At the heart of this site lies a tyrosine, presented on a helix with two more tyrosines close by, so a binder meets aromatic rings edged with polar and charged groups. The protein is shikimate kinase from Bacillaceae, an enzyme that uses ATP to phosphorylate shikimate. No laboratory measurement informed anything that follows: the structures and the binding effects were all computed.

The target sequence, numbered from its first residue: MTDKEKNIYLIGFMGVGKTTIGKQLAEKLNKIFIDLDEYIESKEQRSIKEIFSNNGEVFFRQLESDGLQKLKNESAIIATGGGIVENEQNVNVMKQTGVVIFLNAPFHVLLDRIKHDQSRPLTKGGENGLYKRYYDRLPHYHLAHVHFDTSEQTPDQVCHQIIHHLMYREAEK

The binder was a 73-residue minibinder with three helices, and it began as: QKYYSEKFKDVFKEMDENQKEYALIRKLFKKVIKRLTGGKIDSDKLFYLFLKFMQEYPKNEEVRKEFYKLAKQ

Here is the predicted structure of the unmutated complex.
Amino acid sequence: MTDKEKNIYLIGFMGVGKTTIGKQLAEKLNKIFIDLDEYIESKEQRSIKEIFSNNGEVFFRQLESDGLQKLKNESAIIATGGGIVENEQNVNVMKQTGVVIFLNAPFHVLLDRIKHDQSRPLTKGGENGLYKRYYDRLPHYHLAHVHFDTSEQTPDQVCHQIIHHLMYREAEK
Amino acid sequence: QKYYSEKFKDVFKEMDENQKEYALIRKLFKKVIKRLTGGKIDSDKLFYLFLKFMQEYPKNEEVRKEFYKLAKQ
Repeated sequence: MTDKEKNIYLIGFMGVGKTTIGKQLAEKLNKIFIDLDEYIESKEQRSIKEIFSNNGEVFFRQLESDGLQKLKNESAIIATGGGIVENEQNVNVMKQTGVVIFLNAPFHVLLDRIKHDQSRPLTKGGENGLYKRYYDRLPHYHLAHVHFDTSEQTPDQVCHQIIHHLMYREAEK
Repeated sequence: QKYYSEKFKDVFKEMDENQKEYALIRKLFKKVIKRLTGGKIDSDKLFYLFLKFMQEYPKNEEVRKEFYKLAKQ
């Protein structure tokens, strides 16, 4: 199966622009777009916030892994939650079933975006907890096949960089 | 009580400028400290200790040497 027939997974911390870039990339590549968090919410018929409140983080992480397993053989652009990489088996599944792209930005940019986003669960430990979470996840994000900085670039510019990289990967086969 | 953004500003700048290197150092640091504490250290304390360690690691050769000794055990 060629990279054209596999999933393209977007990983990265919350606020980095995975959904915006994912939707534009899907349009440019004529692929379906799936937001894994929305997929989970649809299957559970409740919000991520409700799942955390009622069942806790460990339960949500299992729903993430289950969702990934169900979607692993699609040919889609899949935006993932920021914590999916905390389970290394998830990273292995994504790398075995598609191209894993790490979208990144300097943490202060991410923090500013997070403070303005009301749709996400409040993070334990506040701002300091966000620092811990970001830097704990960072080694796992760097297991991706490739990374792109989303700061000081438009989503369109990032998409062009991604597409150029995907074309290069196909040529190197 | 202090925000990490105020207390460790220079640490975060250094780490962001050299992300791959310090992501590896973070991983190794967690392994070393968990070994030394028998796995009994709280994760928030572990991160705080890492930030304190990073105030010295880039600029203190003796800290780097001792860290590598411990990491090889």

The central tyrosine is the target's Tyr135. In the starting model, the binder's Phe12 and Met15 on helix 1 and Phe47 on helix 3 all lay against it, and Asp16 hydrogen-bonded to it. Nearby, Arg26 on helix 2 formed a salt bridge with target Asp136, and Gln19 hydrogen-bonded to target Asn104, Tyr134 and His142. The binder's N-terminal loop ran past target Glu127 and Asn128. Each mutant below was built on the current lead and compared with it.

The first mutant was Ser5Trp, in the N-terminal loop. It was strongly disfavored by the calculation, and the starting design remained the current lead. Ser5 had hydrogen-bonded to target Glu127 and rested against Tyr131. With tryptophan, the model could not settle on a placement. Probably a large, mostly greasy side chain was a poor substitute for a small polar one beside an acid.

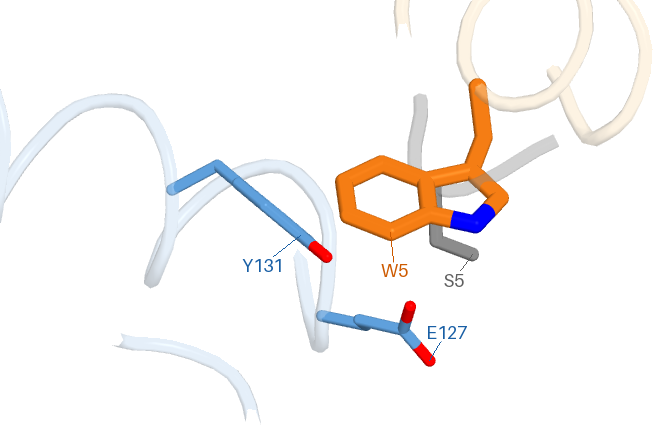
Ser5Trp modelled on the earlier pose, with the old side chain gray, the new one orange, and target Glu127 and Tyr131 blue. The close-ups each come from a single predicted structure, whose polar contacts are dashed; some don't hold up in repeat predictions, and the text doesn't count them.

Next came Gln19Lys, on helix 2. Predicted affinity fell steeply, and the lead was unchanged. Gln19 had hydrogen-bonded to target Asn104, Tyr134 and His142 while touching Leu138. None of this could be relied on with lysine, whose placement was uncertain. A likely reason is that a charged amine could not replace the neutral amide among so many partners.

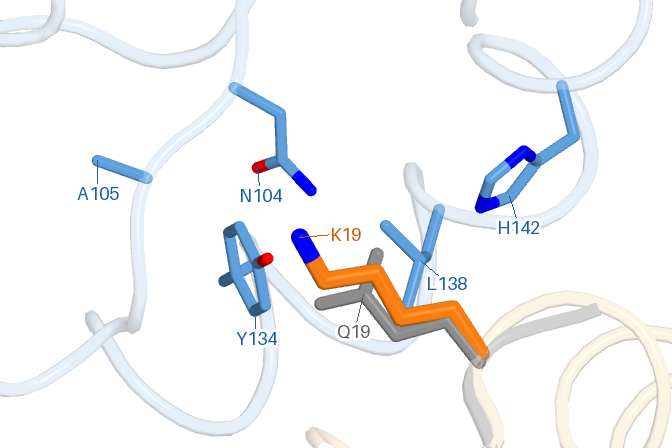
Gln19Lys modelled on the earlier pose, near target Asn104, Ala105, Tyr134, Leu138 and His142.

The third mutant paired two helix 2 mutations, Ala23Trp/Lys30His. The pair was predicted to be severely damaging and was not kept. Ala23 had sat against target Pro139, while Lys30 had only grazed Asp136. Neither replacement gave a trustworthy pose. Tryptophan's bulk at a spot filled by alanine is a plausible cause, but the two mutations were not separated.

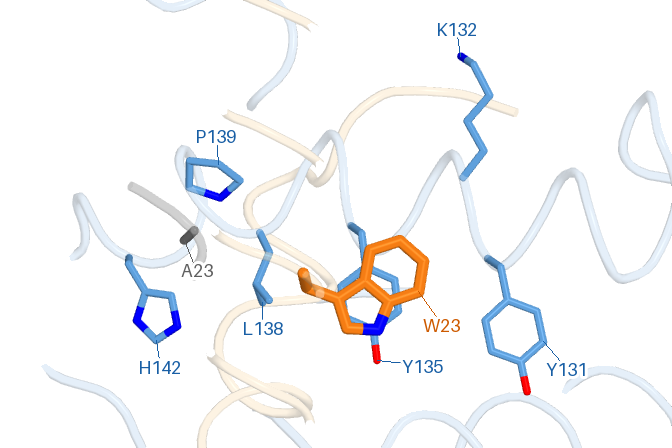
Ala23Trp modelled on the earlier pose, near target Tyr131, Lys132, Tyr135, Leu138, Pro139 and His142.

Then Phe12Arg, on helix 1. The calculation disfavored it heavily, so Phe12 stayed. That phenylalanine had lain against target Tyr131 and Tyr135, and the arginine version had no dependable position. The inference is simple: a charged chain had replaced a greasy ring between two aromatic residues.

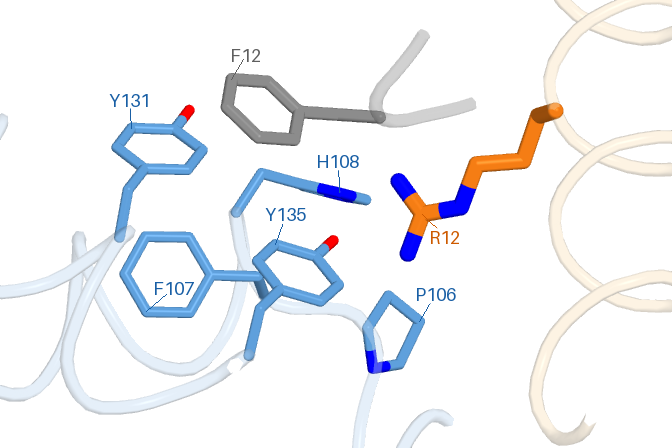
Phe12Arg modelled on the earlier pose, near target Pro106, Phe107, His108, Tyr131 and Tyr135.

The same position returned in Lys2Met/Phe12Tyr/Asp44Leu, which spanned the loop, helix 1 and helix 3. A large loss of affinity was expected, and none of the three was carried forward. Lys2 had come only faintly near target Asn128, Phe12 had covered Tyr131 and Tyr135, and Asp44 had lain against Lys132. The new model was too uncertain to read contacts from. Losing Asp44's negative charge beside a lysine may have hurt, as may the hydroxyl added at position 12; the combination cannot say which.

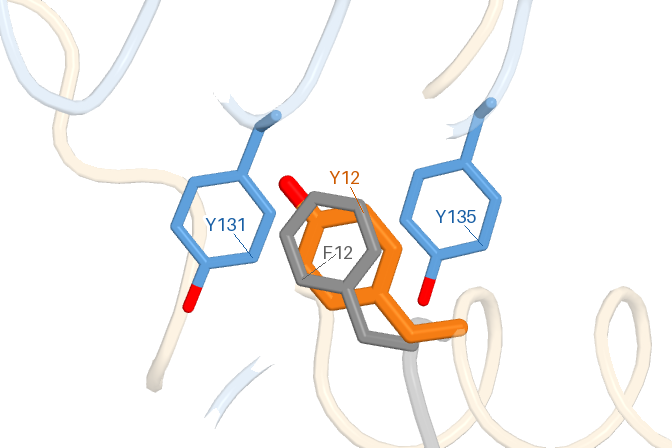
Phe12Tyr, with target Tyr131 and Tyr135 in blue.

Tyr3Trp/Arg26Lys/Phe47Tyr changed the loop, helix 2 and helix 3 together. Its predicted affinity was much lower, and the lead held. Before, Tyr3 had touched target Glu127, Arg26 had paired with Asp136, and Phe47 had covered Tyr131, Lys132 and Tyr135. Afterwards no contact could be trusted. These were fairly conservative exchanges, with lysine even keeping arginine's positive charge, and the contacts do not reveal which one did the harm.

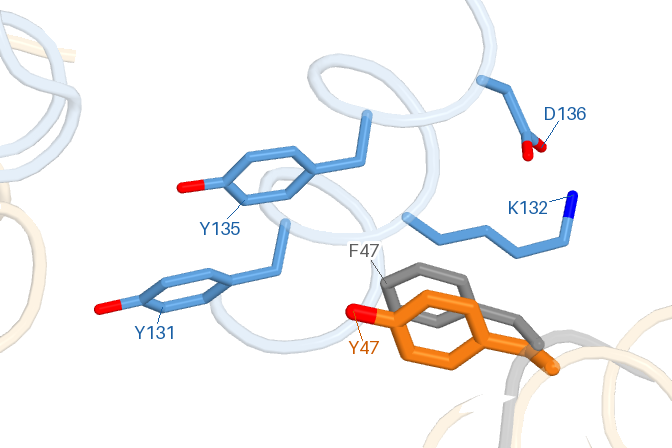
Phe47Tyr modelled on the earlier pose, near target Tyr131, Lys132, Tyr135 and Asp136.

Another double mutant was Tyr4Phe/Gln19Phe. It was strongly disfavored, and both original residues stayed. Tyr4, in the loop, had touched target Asn128 and hydrogen-bonded to it through its backbone; Gln19 had its three polar partners. The mutant's pose was unreliable. Phenylalanine's side chain cannot form the hydrogen bonds that glutamine's did, which may be much of the story, though Tyr4Phe was never tested alone.

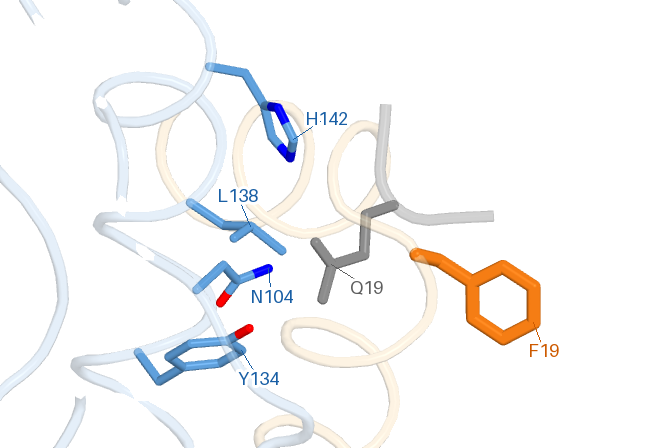
Gln19Phe modelled on the earlier pose, near target Asn104, Tyr134, Leu138 and His142.

Phe12Ile tested position 12 by itself once more. Here too predicted affinity dropped sharply, and phenylalanine was retained. Isoleucine is greasy but not aromatic, and the model no longer held a firm arrangement against target Tyr131 and Tyr135. It seems that greasiness alone was not enough there.

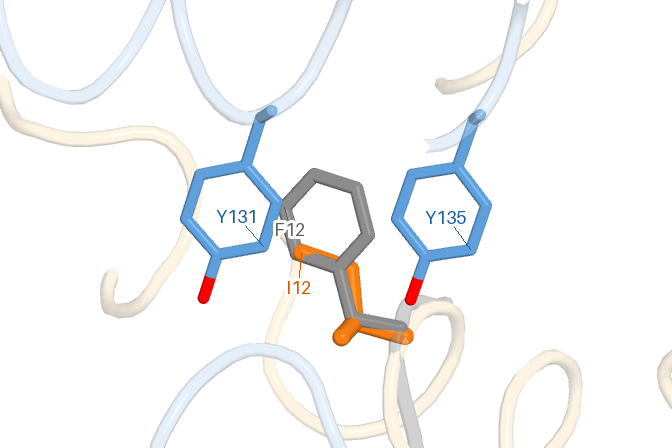
Phe12Ile, with target Tyr131 and Tyr135 in blue.

Lys2Thr/Met15Phe/Phe47Arg followed. The calculation judged it far worse than the current lead, which stood. Lys2 had been a marginal neighbor of target Asn128, Met15 had rested on Tyr135, and Phe47 had spanned Tyr131, Lys132 and Tyr135. No replacement had a believable position. Arginine would have brought positive charge close to Lys132, a reasonable suspect but not an isolated one.

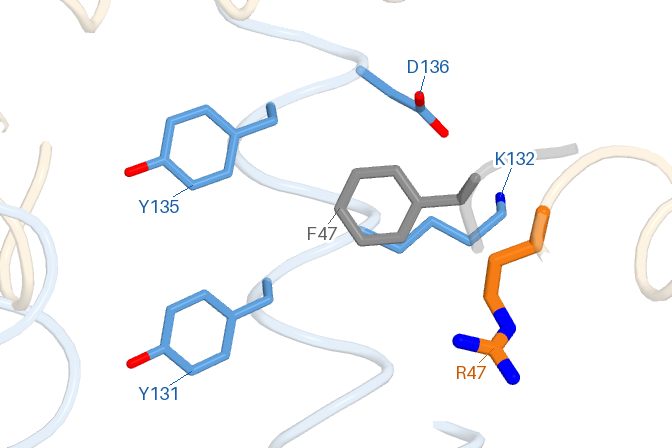
Phe47Arg modelled on the earlier pose, near target Tyr131, Lys132, Tyr135 and Asp136.

Lys20Arg was a single mutation on helix 2. It was expected to reduce affinity, plainly though less drastically than the mutants before it, and lysine was kept. Lys20 had rested against target His142. In the new model the binder shifted and Arg20 held no lasting contact. Both residues are positively charged, so charge does not account for the loss, and the contacts show no clear cause.

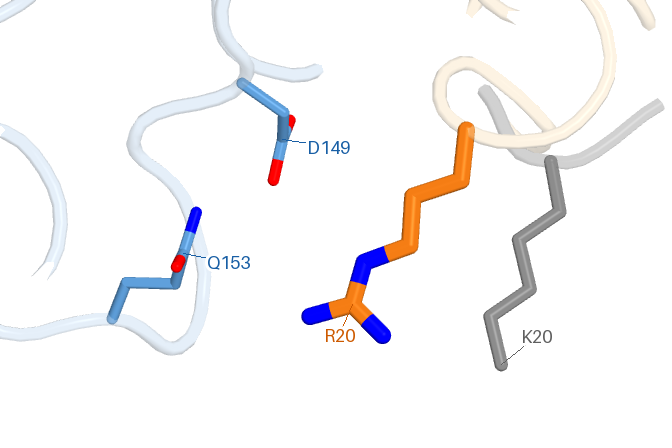
Lys20Arg, with the old binder laid onto the new pose and target Asp149 and Gln153 in blue.

Tyr4Gln/Asp16Lys/Ala23Phe altered the loop and the first two helices. It was predicted to be badly damaging, and the lead did not change. Tyr4 had met target Asn128, Asp16 had hydrogen-bonded to Tyr135, and Ala23 had touched Pro139. The replacements had no well-defined pose. Reversing the charge at 16 and adding bulk at 23 are both plausible causes, and they cannot be told apart.

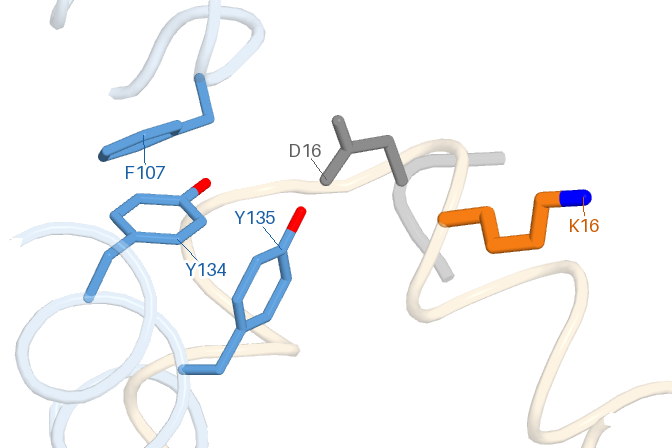
Asp16Lys modelled on the earlier pose, near target Phe107, Tyr134 and Tyr135.

With Phe47Asp, helix 3 was tested alone. The mutation was very unfavorable by calculation, and Phe47 remained. The phenylalanine had covered target Tyr131, Lys132 and Tyr135; aspartate left the complex without a confident arrangement. A negative charge might have suited Lys132, but it probably made a poor neighbor for the two tyrosines.

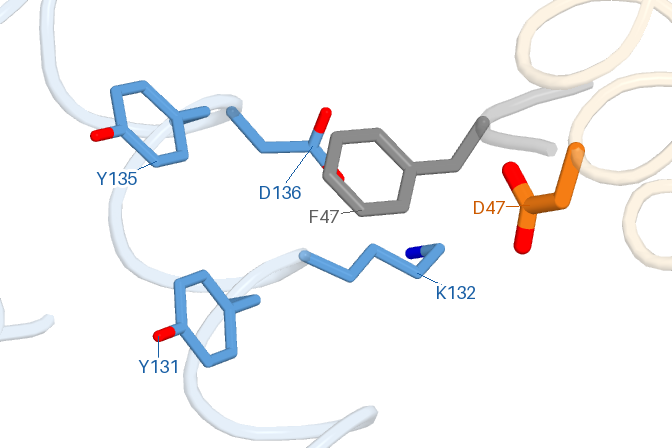
Phe47Asp modelled on the earlier pose, near target Tyr131, Lys132, Tyr135 and Asp136.

Tyr4Asn/Ala23Leu came next. Predicted affinity was again far lower, and neither mutation was adopted. Tyr4's contacts with target Asn128 and Ala23's with Pro139 both became uncertain. Leucine is greasy like alanine but larger, so size may have been the trouble at 23, with the change at Tyr4 an equally open possibility.

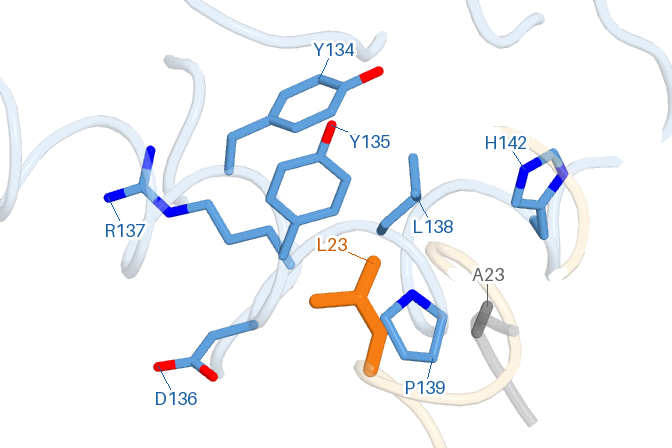
Ala23Leu modelled on the earlier pose, near target Tyr134, Tyr135, Asp136, Arg137, Leu138, Pro139 and His142.

Tyr4Phe/Met15Phe/Phe47Leu kept all three positions greasy. Even so, the calculation strongly disfavored it, and the starting design was still the current lead. Tyr4 had met target Asn128, Met15 had rested on Tyr135, and Phe47 had covered Tyr131, Lys132 and Tyr135. The mutant had no settled pose, and nothing in the contacts singles out one culprit.

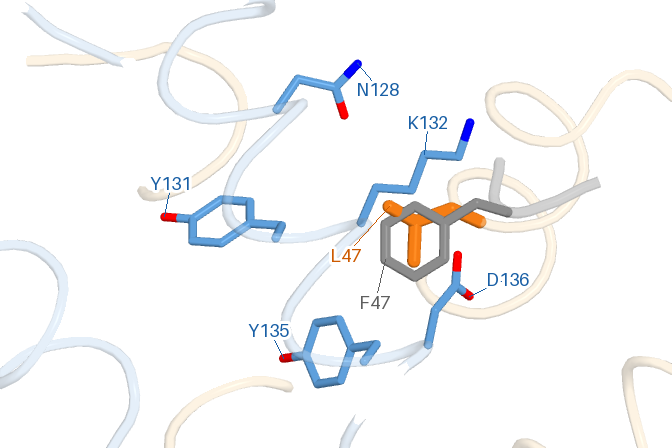
Phe47Leu, with target Asn128, Tyr131, Lys132, Tyr135 and Asp136 in blue.

Leu46Glu was a single mutation on helix 3, next to Phe47. It was predicted to be highly advantageous, a large gain, and it became the current lead. Yet Leu46 had made no lasting contact with the target, and in this model neither did Glu46. The contacts therefore do not explain the improvement.

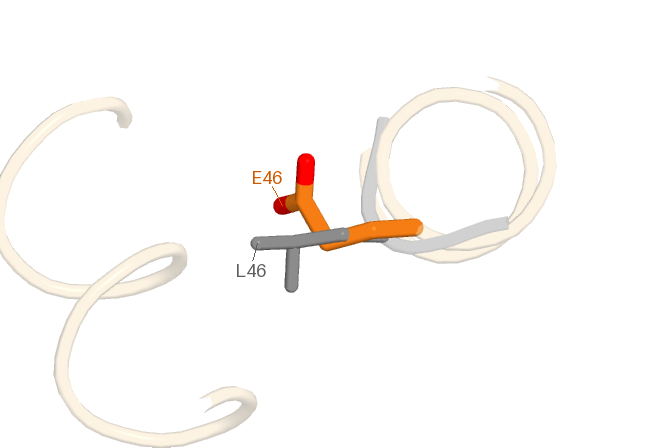
Leu46Glu, where no target residue is close enough to be drawn.

On that new lead, Lys2Glu/Arg26Ile/Pro58Leu was modelled. The calculation favored it, a clear improvement, and all three mutations were carried forward. Arg26 had formed the salt bridge with target Asp136; Ile26 instead lay against Tyr135, Leu138 and Pro139. Glu2 stayed at the margin near Asn128, and position 58 touched nothing before or after. Helix 1 also resettled: Met15 moved from Tyr135 to Tyr134, Phe12 lost Tyr135, and Asp16 gave up its hydrogen bond to Tyr135 for contacts with Pro106 and Phe107. Greasy contact may have repaid the lost salt bridge, but the three mutations share the credit.

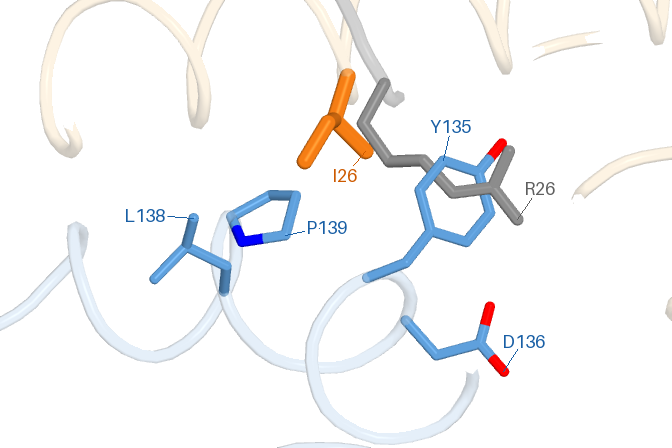
Arg26Ile, with target Tyr135, Asp136, Leu138 and Pro139 in blue.

The next mutant was Glu2Asp/Tyr4Ser/Ala23Phe. It was expected to reduce affinity greatly, so the lead kept Glu2, Tyr4 and Ala23. The binder was placed differently on the target. Ser4 left Asn128 and came only loosely near Gln153 and Gln161, Asp2 touched nothing, and Phe23 exchanged Leu138 and His142 for Met167 and Ala171. Phenylalanine's size may have been incompatible with the old placement, though the small Ser4 could have contributed as well.

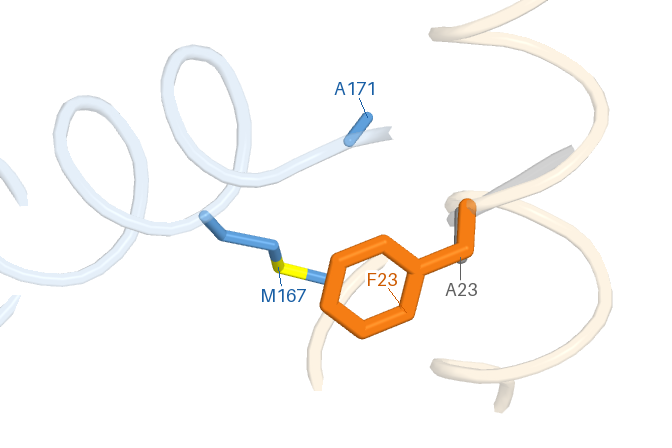
Ala23Phe, with the old binder laid onto the new pose and target Met167 and Ala171 in blue.

Tyr3Ser/Phe47Ala then shrank one loop residue and one helix 3 residue. Predicted affinity rose clearly, and this mutant became the lead. Tyr3 had only brushed target Glu127 and Asn128, whereas Ser3 hydrogen-bonded to Glu127. Ala47 kept contact with Lys132 and Tyr135, lost the side-chain packing on Tyr131, and gained a backbone hydrogen bond to that same tyrosine. Around them, Tyr4 reached Tyr131, Phe12 reached Phe107, and Ser5 added a backbone hydrogen bond to Glu127; Asp44 let go of Lys132 and Ile26 of Leu138. A small hydroxyl plausibly suited the acidic Glu127 better than a bulky ring, but the two mutations were not tested apart.

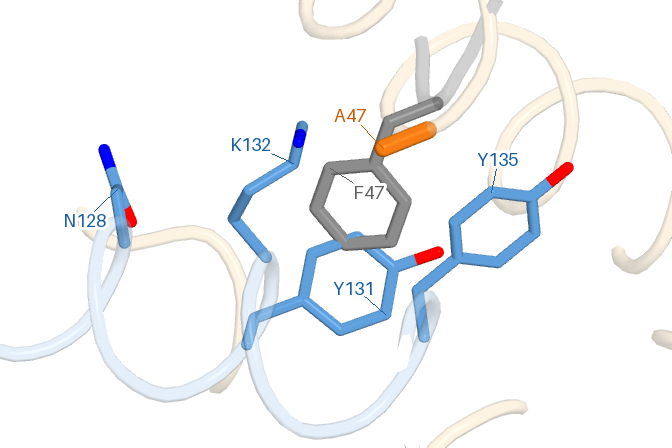
Phe47Ala, with target Asn128, Tyr131, Lys132 and Tyr135 in blue.

That last mutant was the best design overall, with a predicted affinity far higher than the starting design's. Its sequence reads: QESYSEKFKDVFKEMDENQKEYALIIKLFKKVIKRLTGGKIDSDKEAYLFLKFMQEYLKNEEVRKEFYKLAKQ

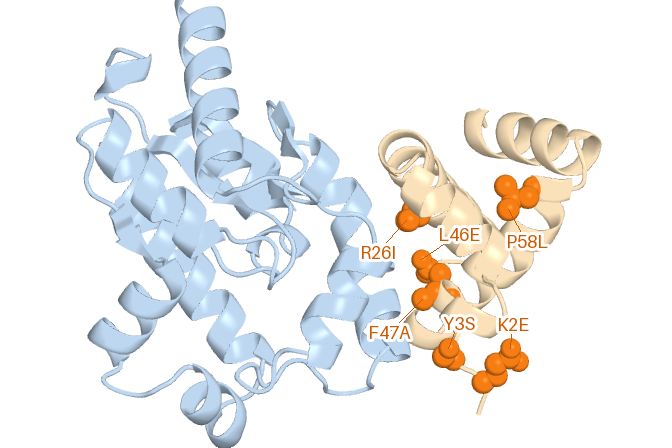
The whole final complex, target pale blue and binder pale orange, with the side chains that differ from the start as orange spheres.

So what does this target want? Around Tyr131, the predictions favor phenylalanine at binder position 12: arginine and isoleucine each failed alone, and tyrosine failed in company. At position 19 they favor glutamine, whose side chain reached target Asn104, Tyr134, His142 and the backbone of Ala105; lysine failed alone. Beside Glu127, small serines at 3 and 5 look best, with the case for Ser3 resting on a double mutant. Lys20 is worth keeping, since even arginine was predicted to be worse.

Position 23 seems to need something as small as alanine, because every larger residue tried there lost, though always alongside other mutations. Tyr4, Met15 and Asp16 also look worth preserving, with the same reservation. In the final model, Asp16 hydrogen-bonded to His108 and to the backbone of Phe107 and His108.

Around Tyr135, a greasy residue at 26 and alanine at 47 belonged to winning combinations, while aspartate at 47 failed alone in the starting design. Glu46 carried the clearest single gain. In the final model it hydrogen-bonded to Tyr135, a contact absent when the mutation first appeared, so its benefit is better predicted than understood.

What the predictions advise against is bulk at positions 5 and 23, charge at position 12, and the loss of glutamine's amide at 19. Whether any of these proteins binds at the bench remains unknown.